The target was a DUF1507 family protein from Gemella, possibly a single domain of it.

Target sequence: MQDNIFSIKVKNKIEKDIKKIEDLIEAQLSLRKYRECPLYQDVIDTHIYGISKELELAVEVGLLPKKYSNTVLEELENKLNNMYLNLEQKVSK

Starting minibinder sequence: MSKFERIVEKLFRPLRGLGFSKEQESVVKKLLKAFLKYLLDDIDDEEFRSSIKEILSGVSREDRRDIFSKFGGASPAVAAVFAIMWQFFQQ

Structure prediction before any mutation:
Amino acid sequence: MQDNIFSIKVKNKIEKDIKKIEDLIEAQLSLRKYRECPLYQDVIDTHIYGISKELELAVEVGLLPKKYSNTVLEELENKLNNMYLNLEQKVSK
Amino acid sequence: MSKFERIVEKLFRPLRGLGFSKEQESVVKKLLKAFLKYLLDDIDDEEFRSSIKEILSGVSREDRRDIFSKFGGASPAVAAVFAIMWQFFQQ
Repeated sequence: MQDNIFSIKVKNKIEKDIKKIEDLIEAQLSLRKYRECPLYQDVIDTHIYGISKELELAVEVGLLPKKYSNTVLEELENKLNNMYLNLEQKVSK
Repeated sequence: MSKFERIVEKLFRPLRGLGFSKEQESVVKKLLKAFLKYLLDDIDDEEFRSSIKEILSGVSREDRRDIFSKFGGASPAVAAVFAIMWQFFQQ
């Protein structure tokens, strides 16, 4: 029971962090100045790095299964790639 | 021992052989506790950053450098966590 509560909390934290990245990318792709700003891209990359390391540590201390971490990272990568691809298509129209 | 404290000990165990003083161990444990609270969503980004700054503000610049230089001997996950905390401290 105690393990489920901590696991749920960590999962919620990861979901919040992913949402922050999504919001940053949506803002980046909506504004030319952000698309061309290396500092803004560094902020996004730092958040992605942070999520990967939060997952890695959570797995190491037994709060999350490794399979869950791999699934989240794969889904995150796919989602982010789709966000960039979809917006590029819309801009070209 | 509580689940929280067991996890902190799991995080700290790989660090025992790195030559931290008793005062440095106290700082490291405080940092690990703050990170675990952050990971459990018990504190937000700003609360986490403030906790790191408060913990490290009482530590000399030389001791801060010494503490963070020793994480090369830690597990990759723990070393990465301390790199994240160092970045939060710099902000």

All structures and outcomes were computed rather than measured, with each effect judged by comparing predicted interfaces.

## Step 1: L40V

Leu40, in the binder's second helix, packed against target Phe6 and Lys9. Changing it to valine was expected to hurt greatly, and the starting design remained the running best. The model could no longer place the binder with confidence. Valine is one carbon shorter and less suited to helices, so it probably supported this patch poorly.

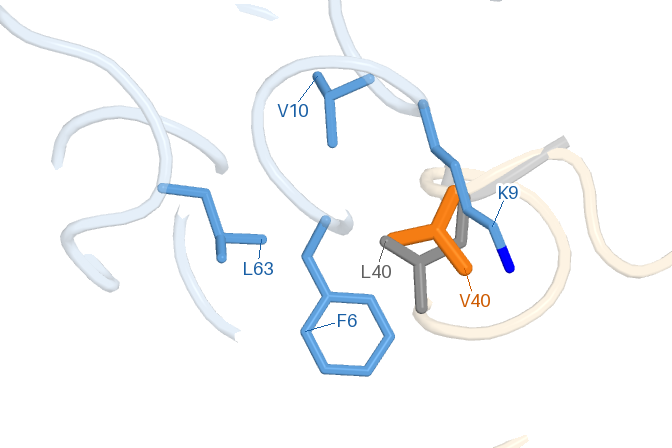
L40V beside target Phe6, Lys9, Val10 and Leu63, with the old side chain gray, the new one orange and target residues blue. The close-ups each come from a single predicted structure, whose polar contacts are dashed; the text counts only contacts that most of the models share.

## Step 2: D45F

Asp45, in the binder's third helix, formed a salt bridge with target Lys20. With phenylalanine there, the design underperformed in silico and was dropped. Phe45 found no steady partner, and binder Ile84 lost touch with target Lys53. In this background, the ring apparently offered nothing to offset those losses.

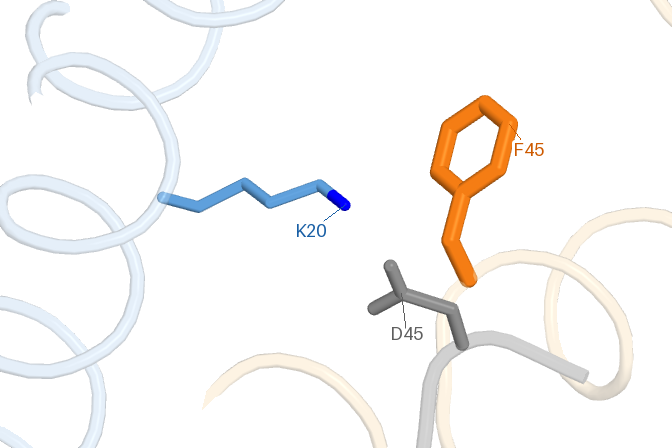
D45F shown with target Lys20.

## Step 3: F4L, L11V, D41Y

In the binder's first helix, Phe4 touched target Phe6, while Leu11 touched target Leu57 and Val61. Binder loop residue Asp41 lay against target Lys13 and paired with Lys16. Replacing all three made the design far less likely to bind, by the model, and no reliable complex emerged. Two smaller hydrophobic side chains and a missing negative charge could each have contributed.

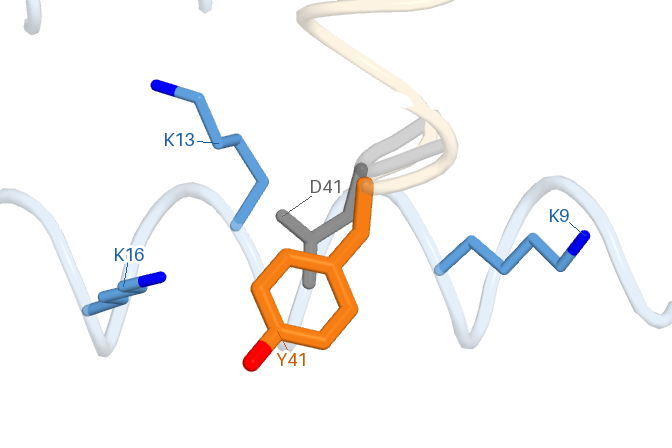
D41Y near target Lys9, Lys13 and Lys16.

## Step 4: L11F, L36F, A77Q

These changes enlarged three binder residues: Leu11, against target Leu57 and Val61; Leu36, in the second helix without a steady partner; and Ala77, in the fifth helix against target Glu56 and Leu57. The variant underperformed badly in silico. Its placement was uncertain, perhaps because the added bulk crowded the interface or the binder's own core.

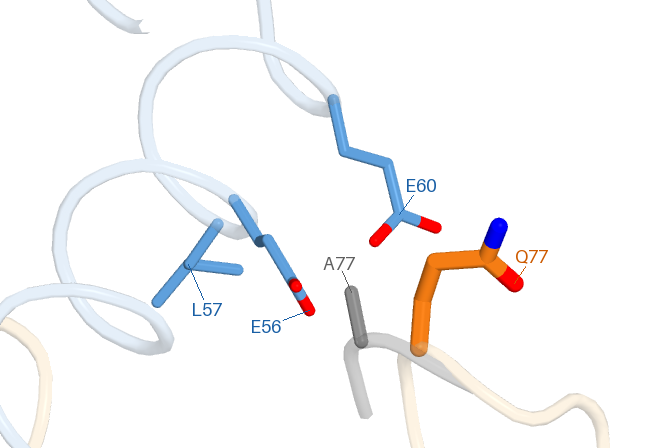
A77Q with target Glu56, Leu57 and Glu60.

## Step 5: F4Y, L40V, D41Q

Binder Phe4 and Leu40 both contacted target Phe6, and Asp41 held the salt bridge to target Lys16. Together, their replacements were expected to hurt severely, and they left no trustworthy pose. L40V had done as much alone, so little could be learned about its companions.

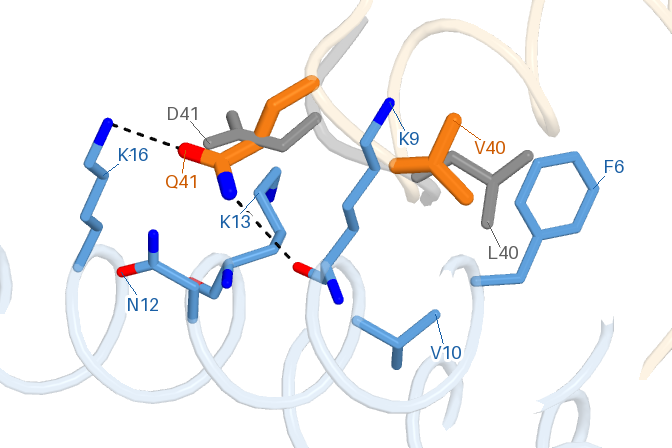
D41Q and L40V among target Phe6, Lys9, Val10, Asn12, Lys13 and Lys16.

## Step 6: L40D, A80W, V81M

Binder Leu40 rested on target Phe6 and Lys9, while the fifth helix placed Ala80 against target Lys53 and Val81 against target Leu57. By the model, the triple variant was much less likely to bind, and its position was unresolved. A charge beside an aromatic ring, or tryptophan in an alanine's space, may have been responsible.

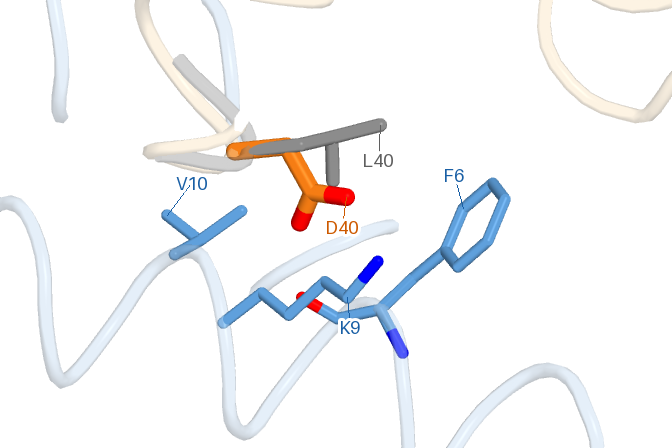
L40D, laid onto the earlier design's pose, with target Phe6, Lys9 and Val10.

## Step 7: K3E, I84Y

Lys3, in the binder's first helix, paired with target Asp3 and touched Phe6. Ile84, in its fifth helix, touched target Lys53. The double variant outperformed the starting design in silico and became the running best.

Glu3 gave up the salt bridge but stayed on target Phe6 and hydrogen-bonded to Asn4. Tyr84 spread across target Tyr49, Gly50 and Lys53, plausibly because glycine leaves room for a flat ring. Binder Phe35 and Tyr38 also reached target Glu54, although Tyr38 lost its hydrogen bond to target Lys13. Neither change could be credited separately.

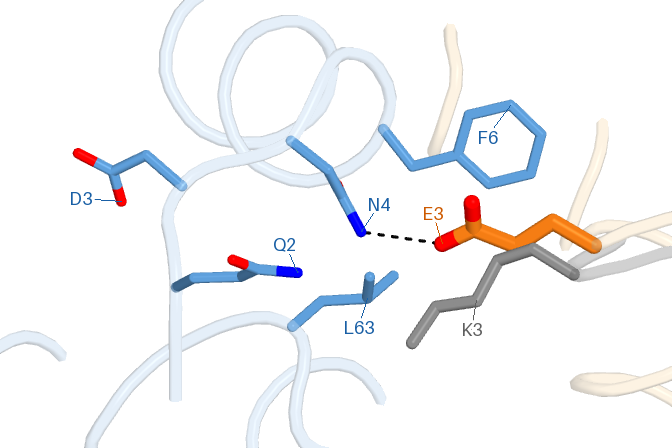
K3E with target Gln2, Asp3, Asn4, Phe6 and Leu63.

## Step 8: I7L

Ile7, in the binder's first helix, sat among target Phe6, Val61 and Leu63. Leucine there was expected to help, and the change was carried forward in the new running best.

Leu7 kept the same partners. Elsewhere, binder Leu11 reached target Glu60, Leu39 reached target Leu57, and Tyr38 regained its bond to target Lys13, while the Glu3 hydrogen bond disappeared. Leucine branches farther from the backbone and favors helices, which may have let the surfaces settle together better.

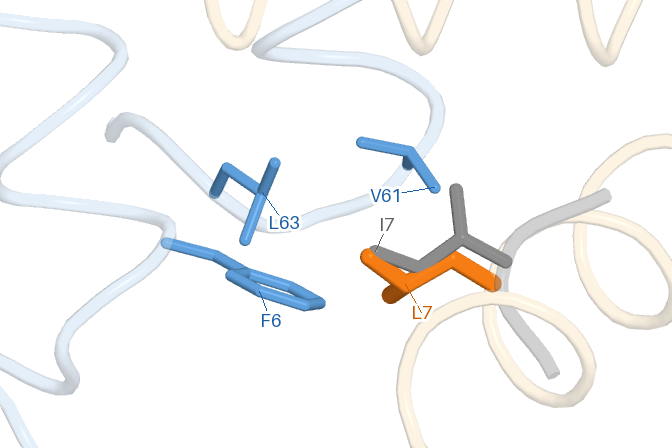
I7L among target Phe6, Val61 and Leu63.

## Step 9: F35L, L39F, Y84K

In the binder's second helix, Phe35 covered target Lys53, Glu54 and Leu57, and Leu39 met target Val10, Glu54, Leu57 and Ala58. Binder Tyr84 lay over target Tyr49, Gly50 and Lys53. The variant fell far below the running best in silico. Phe39 retained the leucine's partners, but neither Leu35 nor Lys84 held a steady contact, suggesting that the two lost rings mattered.

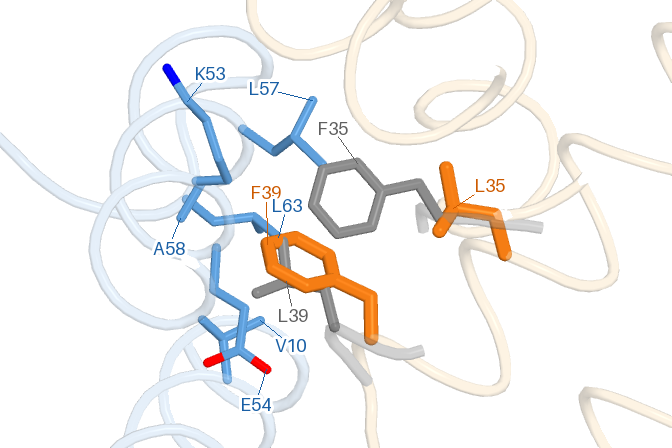
L39F and F35L with target Val10, Lys53, Glu54, Leu57 and Ala58.

## Step 10: L40E, A77S

Binder Leu40 now packed on target Phe6 alone, and Ala77 only grazed target Glu56 and Glu60. Making both polar was expected to do great harm. The model found no dependable arrangement, possibly because a carboxylate is a poor substitute for leucine against an aromatic ring, though serine's share was unknown.

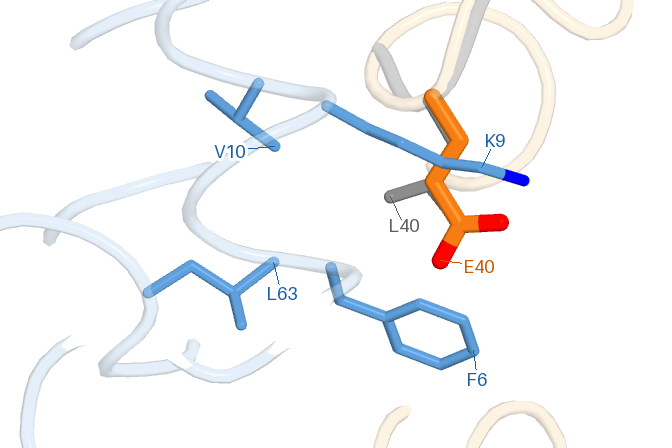
L40E, laid onto the earlier design's pose, near target Phe6, Lys9, Val10 and Leu63.

## Step 11: E3Q, R49Y

Binder Glu3 touched target Phe6, and Arg49, in the third helix, brushed target Thr46. Changing both left the design less likely to bind, by the model. Gln3 kept the Phe6 contact and hydrogen-bonded to target Asn4, whereas Tyr49 had no steady partner. Binder Phe35 lost target Lys53, Tyr38 lost target Glu54, and Ser75 lost its bond to target Glu60, which may have outweighed the gain.

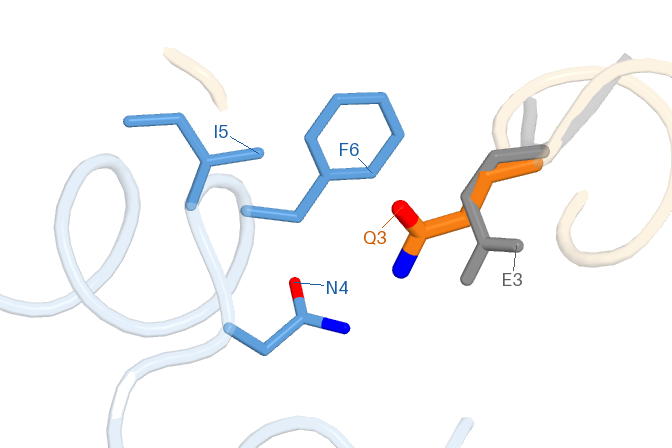
E3Q beside target Asn4, Ile5 and Phe6.

## Step 12: L11R

Binder Leu11 packed against target Leu57, Glu60 and Val61. The arginine variant underperformed the running best in silico. Arg11 kept all three partners and added a salt bridge to Glu60, but binder Ser75 and Val78 both lost their contacts with that glutamate. The new pairing seemingly displaced existing interactions while bringing charge into a largely hydrophobic patch.

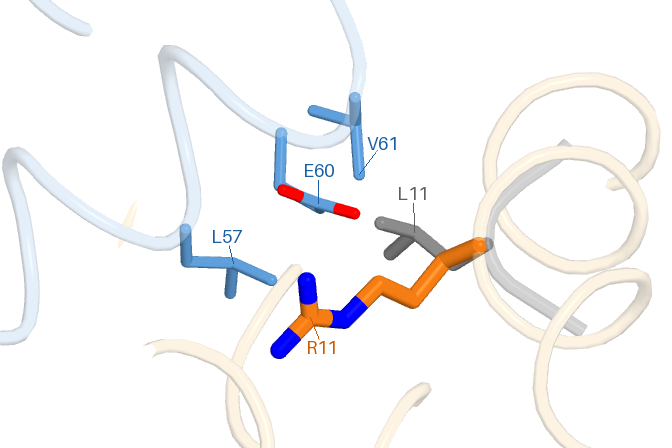
L11R with target Leu57, Glu60 and Val61.

## Step 13: L11Y, L40Y, S75N

Binder Leu11 met target Leu57, Glu60 and Val61, Leu40 met target Phe6, and loop residue Ser75 hydrogen-bonded to target Glu60. A steep drop in the likelihood of binding was predicted for this combination, which could not be confidently placed. The tyrosines may have been too large for sites that accommodated leucine.

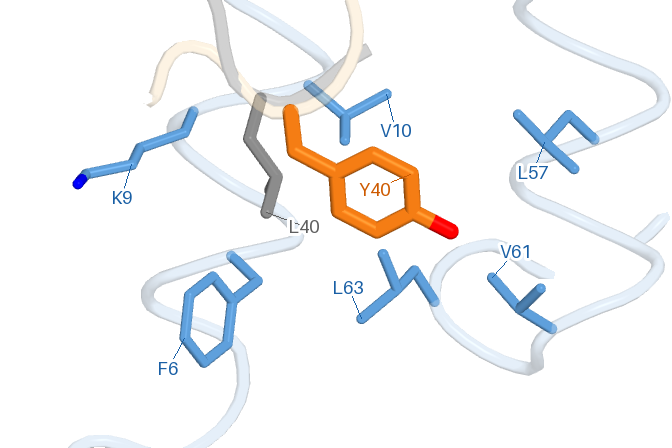
L40Y near target Phe6, Lys9, Val10, Leu57, Val61 and Leu63.

## Step 14: L11M, L39D

Binder Leu11 and Leu39 both touched target Leu57, with Leu39 also contacting target Val10, Glu54 and Ala58. The pair of changes was expected to hurt heavily and gave no credible complex. Methionine is a conservative replacement, so the likelier cause was aspartate, a charge among hydrophobic residues and beside a glutamate.

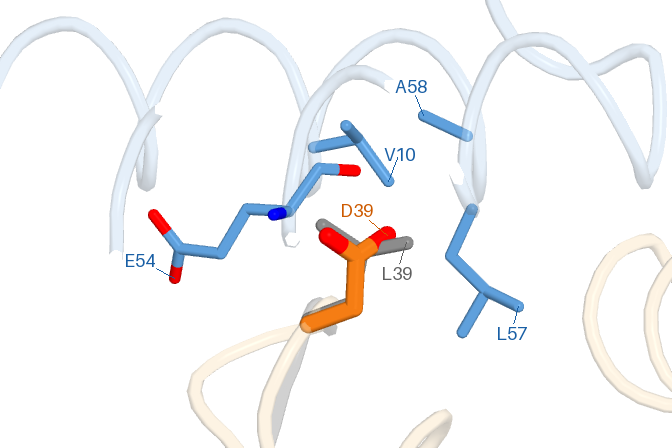
L39D, laid onto the earlier design's pose, with target Val10, Glu54, Leu57 and Ala58.

## Step 15: F35W, L40I, V81Q

Binder Phe35 covered target Lys53, Glu54 and Leu57, Leu40 touched target Phe6, and Val81 touched target Leu57. This variant was less likely to bind than the running best, by the model. Trp35 kept its partners, and Ile40 contacted target Phe6 and Lys9. Gln81 left Leu57 and hydrogen-bonded to the backbone of target Lys53. That trade, along with lost contacts at target Glu54 and Glu60, may explain the decline.

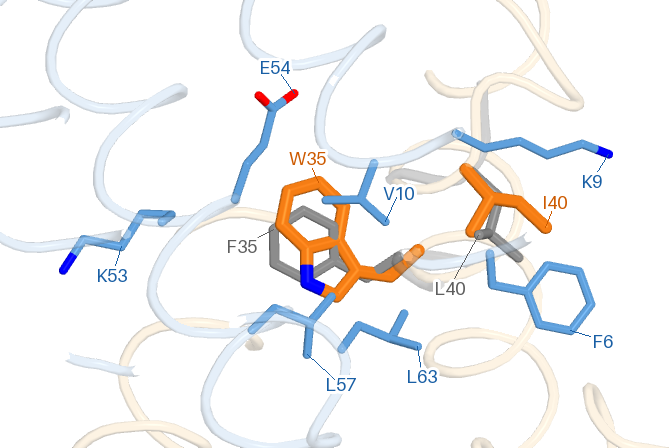
F35W and L40I with target Phe6, Lys9, Val10, Lys53, Glu54 and Leu57.

## Step 16: F35K, D41Q, Q87V

Binder Phe35 spanned target Lys53, Glu54 and Leu57, Asp41 touched target Lys13 and paired with Lys16, and Gln87, in the fifth helix, skimmed target Tyr49. In silico, the result underperformed by a wide margin. Lys35 retained only Leu57, and Val87 had no lasting contact. Gln41 hydrogen-bonded to target Asn12, Lys16 and the Lys9 backbone, but these bonds apparently could not make up for the lost ring and salt bridge.

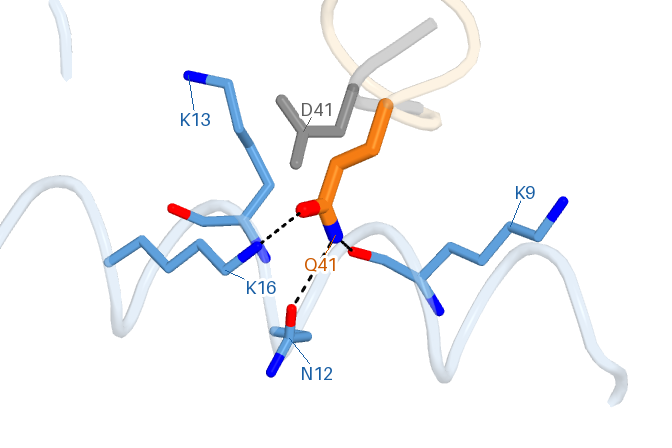
D41Q with target Lys9, Asn12, Lys13 and Lys16.

## Step 17: F4R, Y38F

Binder Phe4 touched target Phe6, while Tyr38, in the second helix, packed on target Lys13 and Glu54 and hydrogen-bonded to Lys13. The changes were expected to make little difference, and the running best stood. Arg4 sat near the like charge of target Lys9, and Phe38 kept the packing without the hydrogen bond. Binder Asp45 also lost its salt bridge to target Lys20. Neither that bridge, the Phe4 ring nor the Tyr38 hydroxyl appeared essential here.

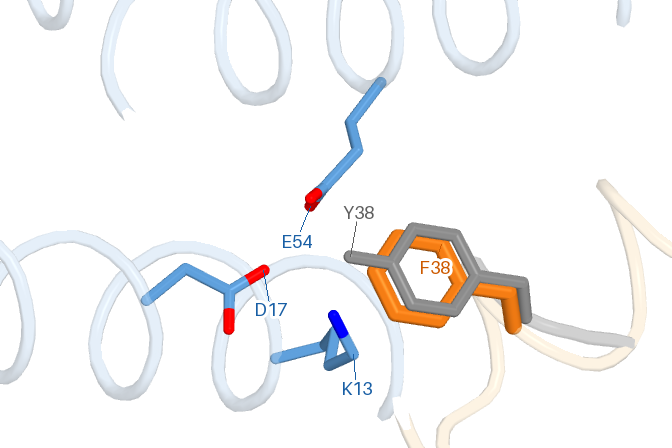
Y38F with target Lys13, Asp17 and Glu54.

## Step 18: L39E, A77L

Binder Leu39 nestled among target Val10, Glu54, Leu57 and Ala58, and Ala77 lightly touched target Glu56 and Glu60. By the model, binding became far less likely, and the pose was uncertain. As in step 14, an acid at position 39 was the probable cause, although the larger Leu77 could have contributed.

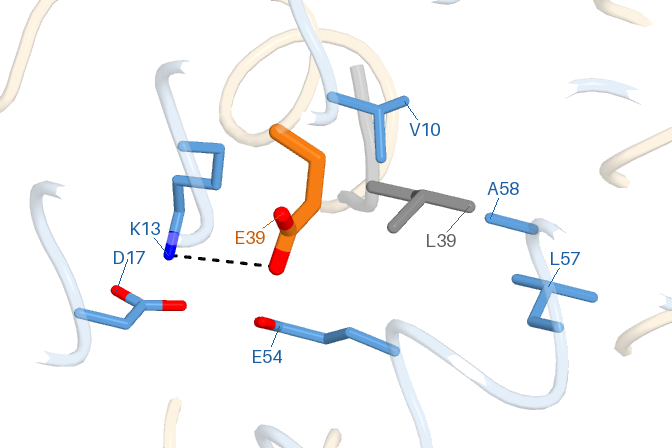
L39E with target Val10, Lys13, Asp17, Glu54, Leu57 and Ala58.

## Step 19: F4Y, D45F, A80G

Binder Phe4 contacted target Phe6, Asp45 paired with target Lys20, and Ala80 made only glancing contact with target Lys53 and Glu56. The variant outperformed the running best in silico and replaced it.

Tyr4 had no steady partner, Phe45 just reached target Thr46, and Gly80 grazed target Tyr49 and Lys53. Elsewhere, binder Arg6 gained a salt bridge to target Asp3 and Tyr38 a hydrogen bond to target Glu54, while Leu7 lost target Leu63 and Ser75 lost target Glu60. The changed residues' own contacts did not explain the gain. D45F had been unfavorable alone in step 2, so its effect either depended on context or was outweighed.

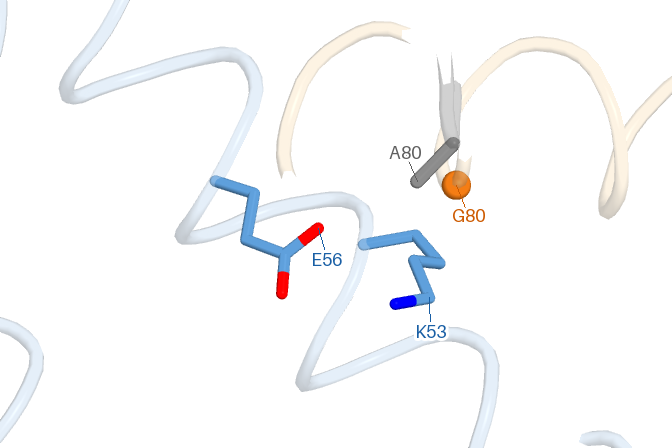
A80G near target Lys53 and Glu56.

## What the predictions favored

The design from step 19 was the overall best, carrying K3E, F4Y, I7L, D45F, A80G and I84Y. Its interface was confidently modelled, and it far outperformed the starting design in silico.

Final sequence: MSEYERLVEKLFRPLRGLGFSKEQESVVKKLLKAFLKYLLDDIDFEEFRSSIKEILSGVSREDRRDIFSKFGGASPAVAGVFAYMWQFFQQ

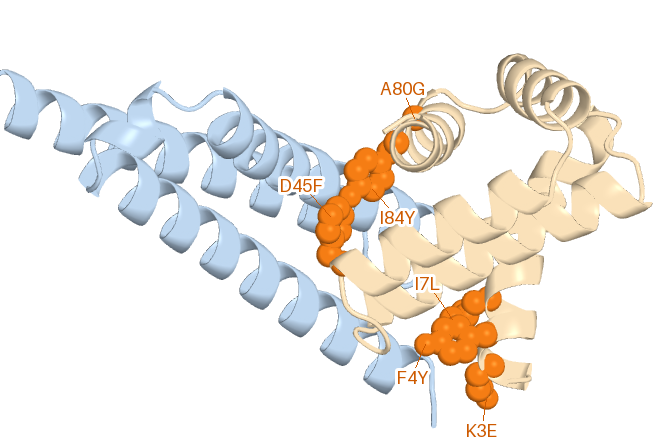
The final complex, with the target pale blue, the binder pale orange and side chains that differ from the start as orange spheres.

The predictions favored hydrophobic coverage of target Phe6, Val10, Leu57, Ala58 and Val61, supplied by leucines at binder positions 7, 11, 39 and 40, with support from Leu36 and Val81. Single changes gave the clearest evidence: leucine was preferred to isoleucine at 7, arginine at 11 and valine at 40.

Combined changes suggested a preference for aromatic rings at binder position 35, over target Lys53, Glu54 and Leu57; at 38, against target Lys13 and Glu54; and at 84, over target Tyr49 and Gly50. Around this core, binder Asp41, Asp42 and Arg6 complemented target Lys16, Lys9 and Asp3, respectively, though none was tested alone.

The predictions argued against acids at binder positions 39 and 40, bulky rings at 11 and 40, and removing the rings at 35 and 84, although these changes always came with others. An added salt bridge or hydrogen bond was generally not favored when it cost existing hydrophobic packing.